Fitting a nanobody to an acidic site on an exosome subunit

A surface that mixes carboxylates with hydrocarbon poses an awkward chemical problem: its charges are costly to strip of water, while its nonpolar groups favor being covered. The site studied here, on an exosome subunit from Methanococcus voltae, had this character, with aspartates and glutamates scattered among leucines and isoleucines across helices and loops.

Target sequence, possibly a single domain of the protein: MVNSIKISTIANATEDEEKVLDAISFFIPDIIDDEDVDLEITETEGCFENPINIFSAKLKNKKAKITYDYIVDMLKQNTKNVEDLKNDLDLRIEKNAIYLRFDKQKAYLNECILSEGDDTVRVLIKFKLFKPSGKEEEVKRLFLERLDSKSVF

Starting nanobody sequence: QVQLQESGGGLVQAGGSLTLSCAVSGLPVSKLSTGWFRQAPGKEREFVAAISKLFSPTYYTDSVKGRFTISRDNAKNTVFLQMNSLKPEDTAVYYCAAVGRKLGPDAHLEELYDYWGQGTQVTVSS

Predicted complex (target, then binder):
């Protein structure tokens, strides 16, 4: 059971805010409204004291599950995404969570492409698990099961 | 059930300002993306501006950027188009449009909008 999703990215303070929000919104299905999303923009400094903004959109419970299904259905349309995930999924899992990184420039272009680059949209998916141990293996099992399932969207 | 009612049109001299309103009934405006289109006599209807329901990003056709501002007031259930520095070529019937999905760079496409108002006339005299 998906408990929450956080979609985030880091941007230079001079970057067009509306374009950054467009990249984040690409990962959010059409039926989601502003009231379903906890949007935070945090002003801070990067490692060279340059001004940056951290954009964070969080969804919970039913809306997180809907968004999870949407993101999985999008990413699996590209067979390279699926191959990459099946090869290195263990590296993306910690405890009850999966961490995915997508190419931000491709997201601006409405393409869902996994990326290990510097300019990414980060998607954090947290699962609600009742097991006292084996959480990472259960998360892996649930995600792979969903990846192999028929698309909802 | 969703209905859109435009108001605020009229006659204005070039260089003047005008505010159009689009009152929404049947749904909270916060659940709709809304836009403005306009049609001058003998021309096809063209996109002017839009505001998305998700995160409120705004989109403008190039000829109105810097002069027109779209905004949404959830408490009044109304969308506004503030039009400044008006030119005779802004003369048109202005239509409010809405849809129950988020908008992106495709906001200019008429086929995305499900609900339309009846229009309000704006005439800019030289």
């Amino acid at each position: 059971m998906v408990n929450s999703i956080k979609i985030s990215t880091i941007a230079n303070a001079t970057e067009d805010e509306e374009k950054v929000l467009d990249a984040i919104s690409f990962f959010i299905p059409d039926i989601i409204d502003d009231e379903d999303v906890d949007l935070e923009i945090t002003e801070t400094e990067g490692c060279f004291e340059n001004p940056i903004n951290i954009f964070s959109a969080k969804l919970k419970n039913k809306k997180a599950k809907i968004t999870y299904d949407y993101i999985v259905d999008m990413l699996k349309q590209n067979t390279k995404n699926v191959e990459d995930l099946k090869n290195d999924l263990d590296l993306r899992i910690e405890k009850n969570a999966i961490y995915l990184r997508f190419d931000k420039q491709k997201a601006y272009l409405n393409e869902c492409i996994l990326s290990e680059g510097d300019d990414t949209v980060r998607v954090l998916i947290k699962f609600k698990l009742f097991k006292p141990s084996g959480k990472e293996e259960e998360v892996k099992r649930l995600f792979l099961e969903r990846l192999d399932s028929k698309s909802v969207f | 059930q969703v209905q859109l009612q435009e108001s605020g049109g009229g006659l204005v001299q070039a260089g003047g300002s005008l505010t159009l309103s689009c009152a929404v009934s049947g749904l909270p405006v916060s659940k709709l993306s809304t836009g403005w289109f306009r049609q001058a006599p003998g021309k096809e209807r063209e996109f002017v501006a839009a505001i998305s329901k998700l995160f409120s990003p705004t989109y403008y056709t190039d000829s109105v950027k810097g002069r027109f501002t779209i905004s949404r007031d959830n408490a009044k259930n109304t969308v506004f188009l503030q039009m400044n520095s008006l030119k005779p070529e802004d003369t048109a019937v202005y239509y409010c449009a809405a849809v129950g999905r988020k908008l992106g760079p495709d906001a200019h496409l008429e086929e995305l909008y499900d609900y339309w108002g009846q229009g309000t006339q704006v005439t800019v005299s030289s």

Residues are numbered sequentially along each chain, without an antibody numbering scheme. All structures and outcomes were computed from models of the interface, and none was measured. Each trial mutated the current lead, initially the starting nanobody, and was compared with it.

The first trial made F55→H in CDR2. The phenylalanine lay against target L21, I24, S25, I28, V37 and L39, and its backbone hydrogen-bonded to target D34. Predicted affinity fell sharply, and the mutation was dropped. The complex could not be modelled reliably, but a smaller, polar ring probably suited this hydrophobic patch poorly.

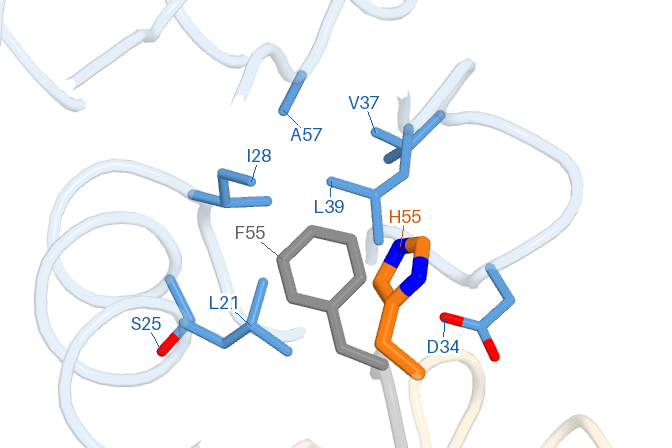
F55→H laid onto the earlier pose near target L21, I28, V37 and L39, with the old side chain gray, the new one orange and target residues blue. These views use one predicted model apiece and draw its polar contacts as dashes; the text counts only contacts that most of the models share.

Trial 2 paired F55→H with P57→L, replacing both that ring and a CDR2 proline resting on target E18. The modelled interaction got much weaker, and the lead stayed unchanged. Again no dependable pose emerged. Since histidine alone had been so costly, little could be learned about leucine.

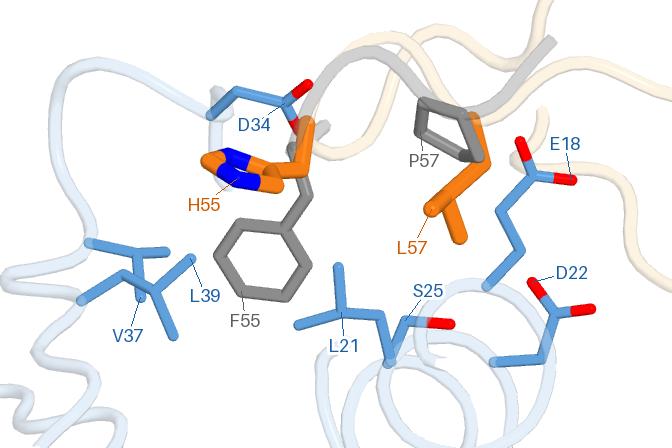
F55→H and P57→L near target E18, L21, D22 and V37.

Trial 3 changed only the proline beside target E18, with P57→M. Predicted binding was improved, and this became the current lead. Methionine lay against target L21 and D22, its flexible nonpolar chain probably covering surface that proline could not reach. Nearby, binder P105 settled against target D22, while binder T58 lost its backbone hydrogen bond to E18.

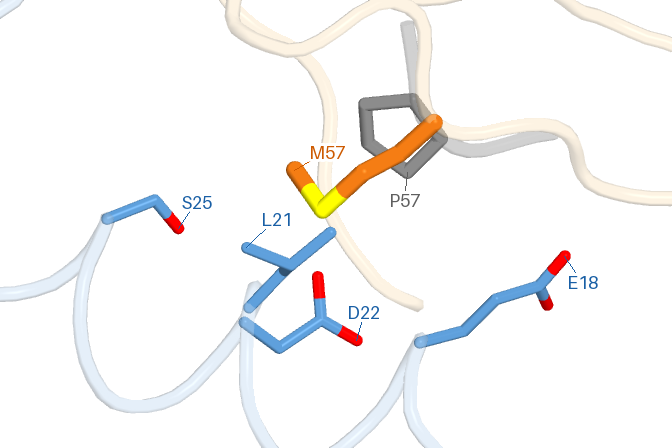
P57→M near target E18, L21 and D22.

Trial 4 introduced G104→R in CDR3, where glycine only grazed target D22. Predicted affinity rose, and the arginine was kept. It formed a salt bridge with D22, pressed against D22 and F26, and hydrogen-bonded to target N110. Its reach and positive charge apparently outweighed the loss of links from binder K31 to target E35 and from binder Y59 to D22.

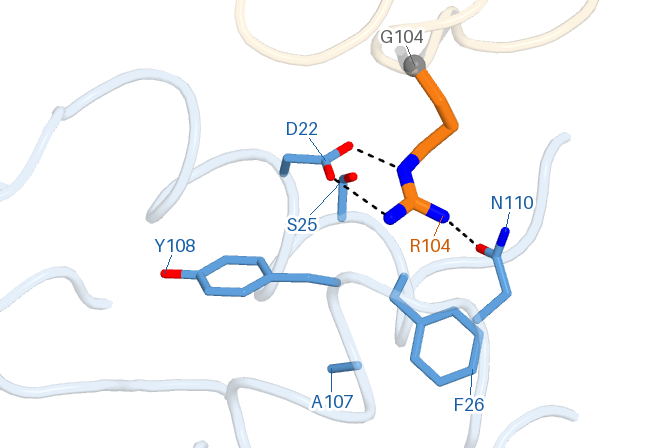
G104→R near target D22, F26 and N110.

In trial 5, T58→K replaced a CDR2 threonine that now scarcely met target E18. Predicted binding was essentially unchanged, and threonine stayed. Lysine made equally little contact, so its opposite charge seemed to find no use.

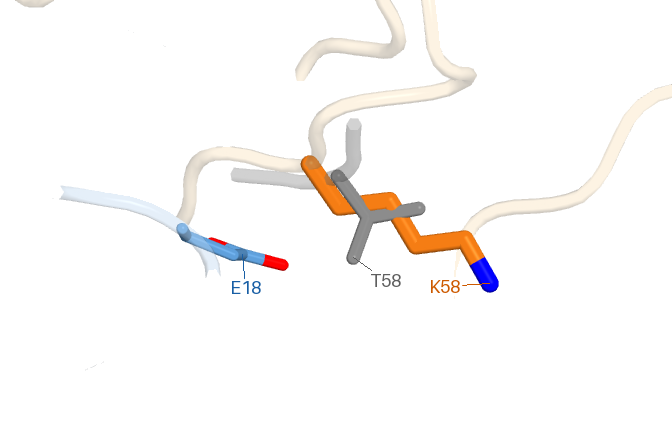
T58→K beside target E18.

Trial 6 tested F55→T at the ring covering the target's hydrophobic patch. The predicted effect was strongly negative, and phenylalanine was retained. No reliable pose was obtained. Like histidine, threonine is smaller and more polar, suggesting that the patch needed a large nonpolar partner.

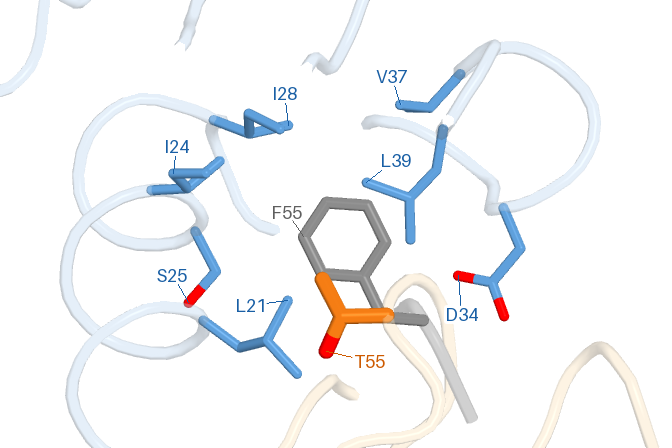
F55→T near target L21, I24, I28, V37 and L39.

Trial 7 made P105→H in CDR3, where proline rested on target D22. The modelled interaction got stronger, giving a new lead. Histidine lay against target Y108 and hydrogen-bonded to its backbone, while its own backbone bonded to D22. Binder R104 also reached the Y108 backbone, and binder Y59 regained D22. Proline lacks both a backbone NH and a polar side chain, which probably explained the difference.

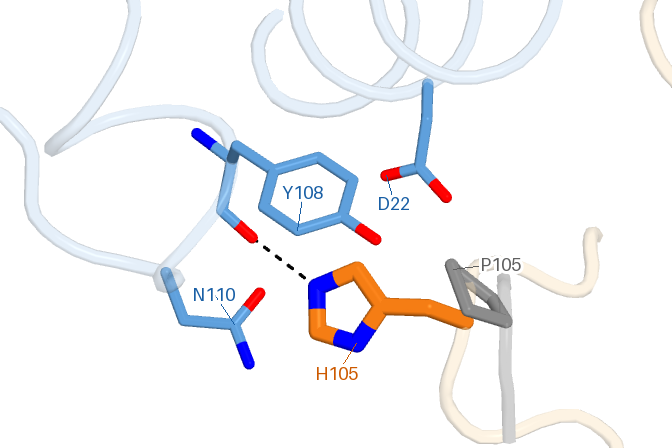
P105→H near target D22, Y108 and N110.

Trial 8 tried T58→N at the threonine on the fringe of target E18. Predicted affinity held about level, and the mutation was not adopted. Asparagine's backbone hydrogen-bonded to E18, but this probably exposed bond seemed to add little.

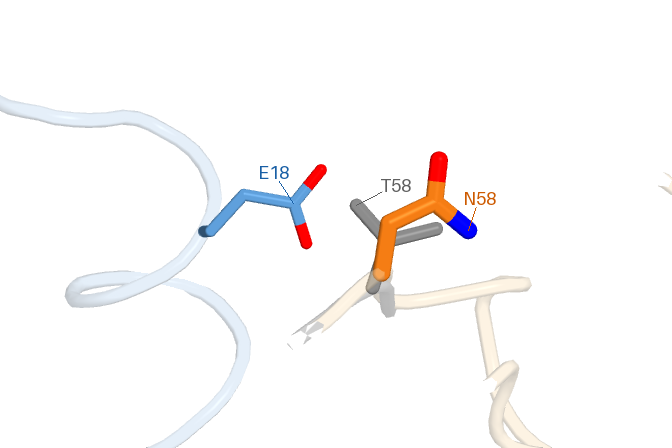
T58→N beside target E18.

In trial 9, Y59→L replaced the CDR2 tyrosine that hydrogen-bonded to target D22. The predicted effect was neutral, and tyrosine remained. Leucine made no lasting target contact, while binder H105 switched from its backbone to its side chain to bond with D22. With other partners available to D22, the tyrosine appeared dispensable.

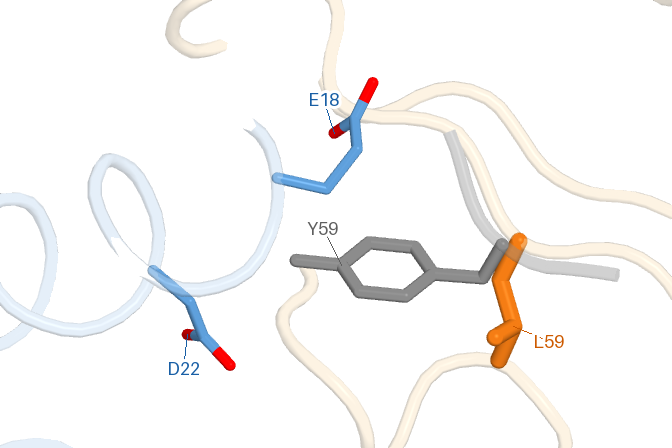
Y59→L near target E18 and D22.

Trial 10 combined T58→K, at the edge of target E18, with H105→G, at the histidine engaging target D22 and Y108. The pair was predicted to diminish binding and was discarded. Lysine still only brushed E18, glycine held no stable contact, and binder Y59 lost D22. Because T58→K had been neutral in an earlier lead, removing histidine was the likelier cause, though this trial did not isolate it.

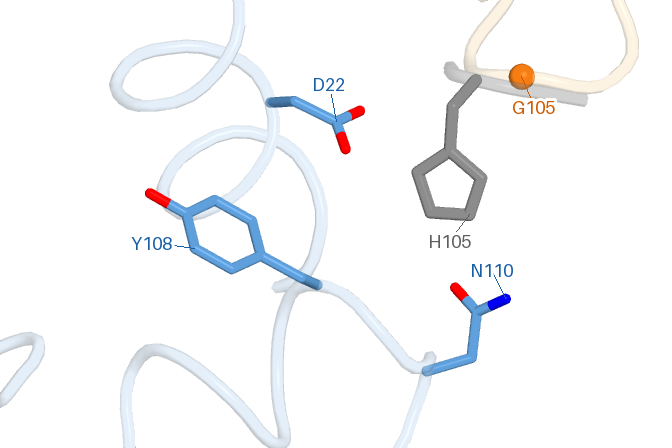
H105→G near target D22, Y108 and N110.

Trial 11 reversed a CDR3 charge with R101→E, where arginine lay against target D30 and formed a salt bridge with it. Predicted binding was about the same, and arginine stayed. Glutamate still touched D30 despite their like charges, and the backbone of binder K102 gained a hydrogen bond to D30. That bond may have compensated, or the original bridge may have been worth little.

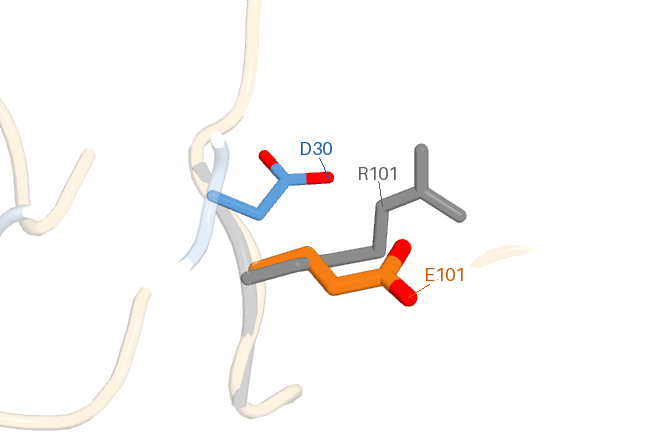
R101→E beside target D30.

Trial 12 made L54→Q in CDR2, where leucine covered target S25 and I28. Predicted affinity fell, so leucine was kept. Glutamine touched and hydrogen-bonded to S25 but left I28. Binder F55 also lost contact with target I24 and S25, and binder K53 lost its salt bridge to D33. The polar amide seemingly unsettled the hydrophobic cluster, a cost that new hydrogen bonds from binder K102 did not repay.

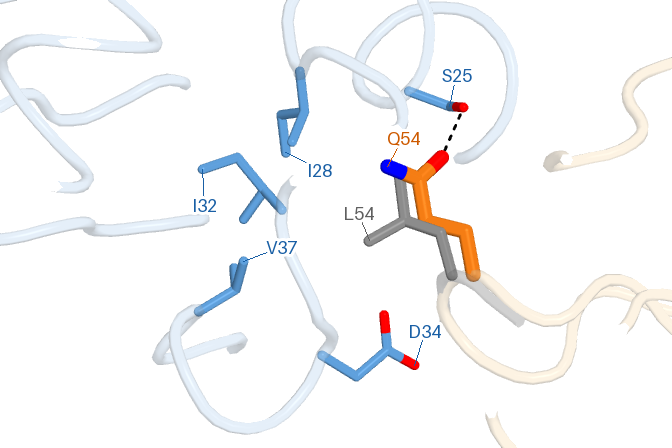
L54→Q near target S25 and I28.

Trial 13 applied R104→G. By then, this arginine paired with target D22, leaned on F26, and hydrogen-bonded to S25, N110 and the backbones of D22, A107 and Y108. Predicted binding was greatly reduced, and arginine was retained. Glycine barely reached D22, and binder R101 lost its bridge to D30. The arginine had probably anchored CDR3 by tying the target's D22 helix to the segment around Y108.

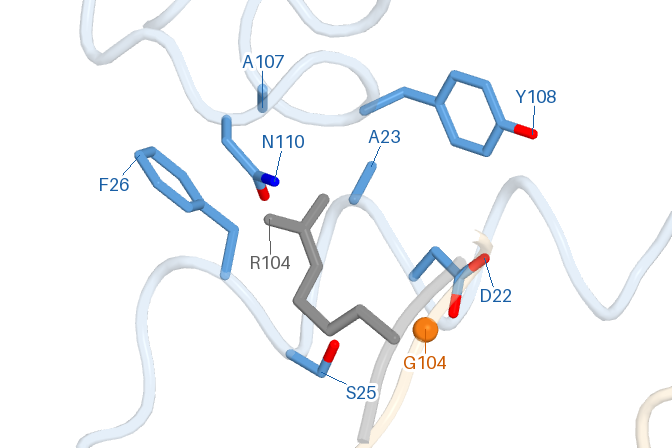
R104→G near target D22, S25, F26, A107, Y108 and N110.

Trial 14 combined T58→K, at the threonine skirting target E18, with R101→K, at the arginine paired with target D30. Together they were predicted to boost binding, and both entered the current lead. The K58 backbone hydrogen-bonded to E18, while K101 touched D30 without a salt bridge. These contacts did not readily explain the gain. R101→K was never tested alone, so neither mutation could be credited separately.

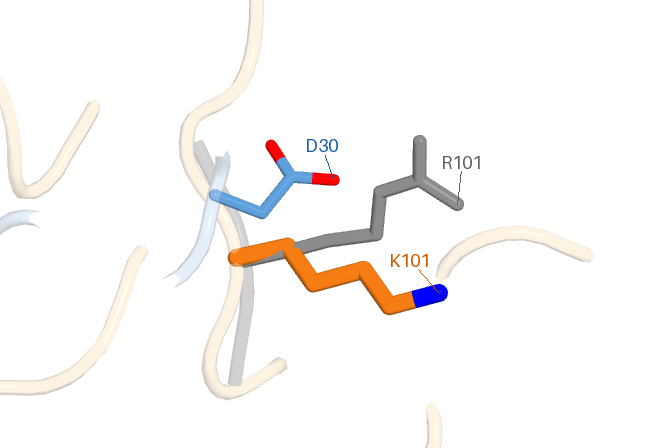
R101→K beside target D30.

Trial 15 made H105→P, replacing the histidine that met target D22 and Y108. The modelled interaction got weaker, and histidine stayed. Proline touched D22 but lost Y108 and the hydrogen bonds, while binder K58, Y59 and R104 also lost hydrogen bonds. Together with the glycine variant, this suggested that the histidine side chain mattered, beyond simply having a backbone NH.

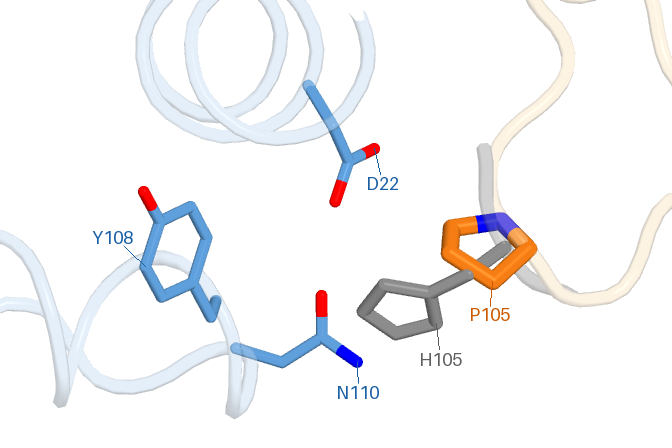
H105→P near target D22, Y108 and N110.

Trial 16 tested K53→G in CDR2, where lysine formed a salt bridge with target D33 and hydrogen-bonded to the D30 backbone. Predicted binding was reduced, and lysine was kept. Glycine only skimmed D33 and D34, probably leaving this acidic loop short of a positive partner.

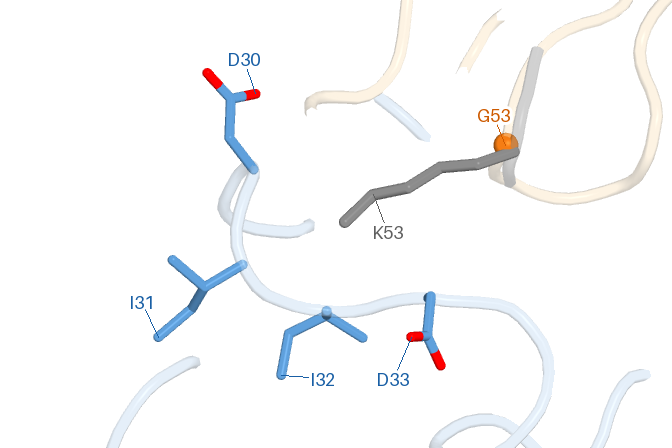
K53→G near target D30 and D33.

The best design was therefore the lead from trial 14, carrying P57→M, T58→K, R101→K, G104→R and P105→H. Its interface was modelled with confidence, and its predicted affinity was far above that of the starting nanobody.

Final nanobody sequence: QVQLQESGGGLVQAGGSLTLSCAVSGLPVSKLSTGWFRQAPGKEREFVAAISKLFSMKYYTDSVKGRFTISRDNAKNTVFLQMNSLKPEDTAVYYCAAVGKKLRHDAHLEELYDYWGQGTQVTVSS

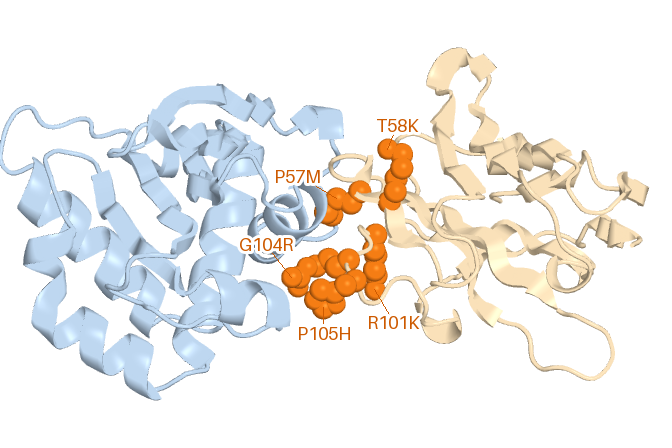
The final complex, with the target pale blue, the binder pale orange and side chains that differ from the start as orange spheres.

For this target, the predictions favored a hydrophobic center flanked by well-placed positive charges and hydrogen-bond donors. The patch around target L21, I24, I28, V37 and L39 called for a large nonpolar ring at binder position 55, supported by leucine at 54 and methionine at 57. The region spanning target D22, F26, Y108 and N110 favored long, positive arginine at binder position 104 and the polar ring of histidine at 105. The acidic loop favored lysine at binder position 53, while binder K31 and K102 also formed salt bridges there but were never varied.

Binder positions 58, 59 and 101 were more tolerant, although lysines at 58 and 101 were favored together. The predictions argued against polar replacements at 54 or 55, glycine at 53 or 104, and proline or probably glycine at 105. An extra hydrogen bond or a nearby opposite charge was not enough by itself, and the clearest predicted gains came from side chains that also covered more of the target's surface.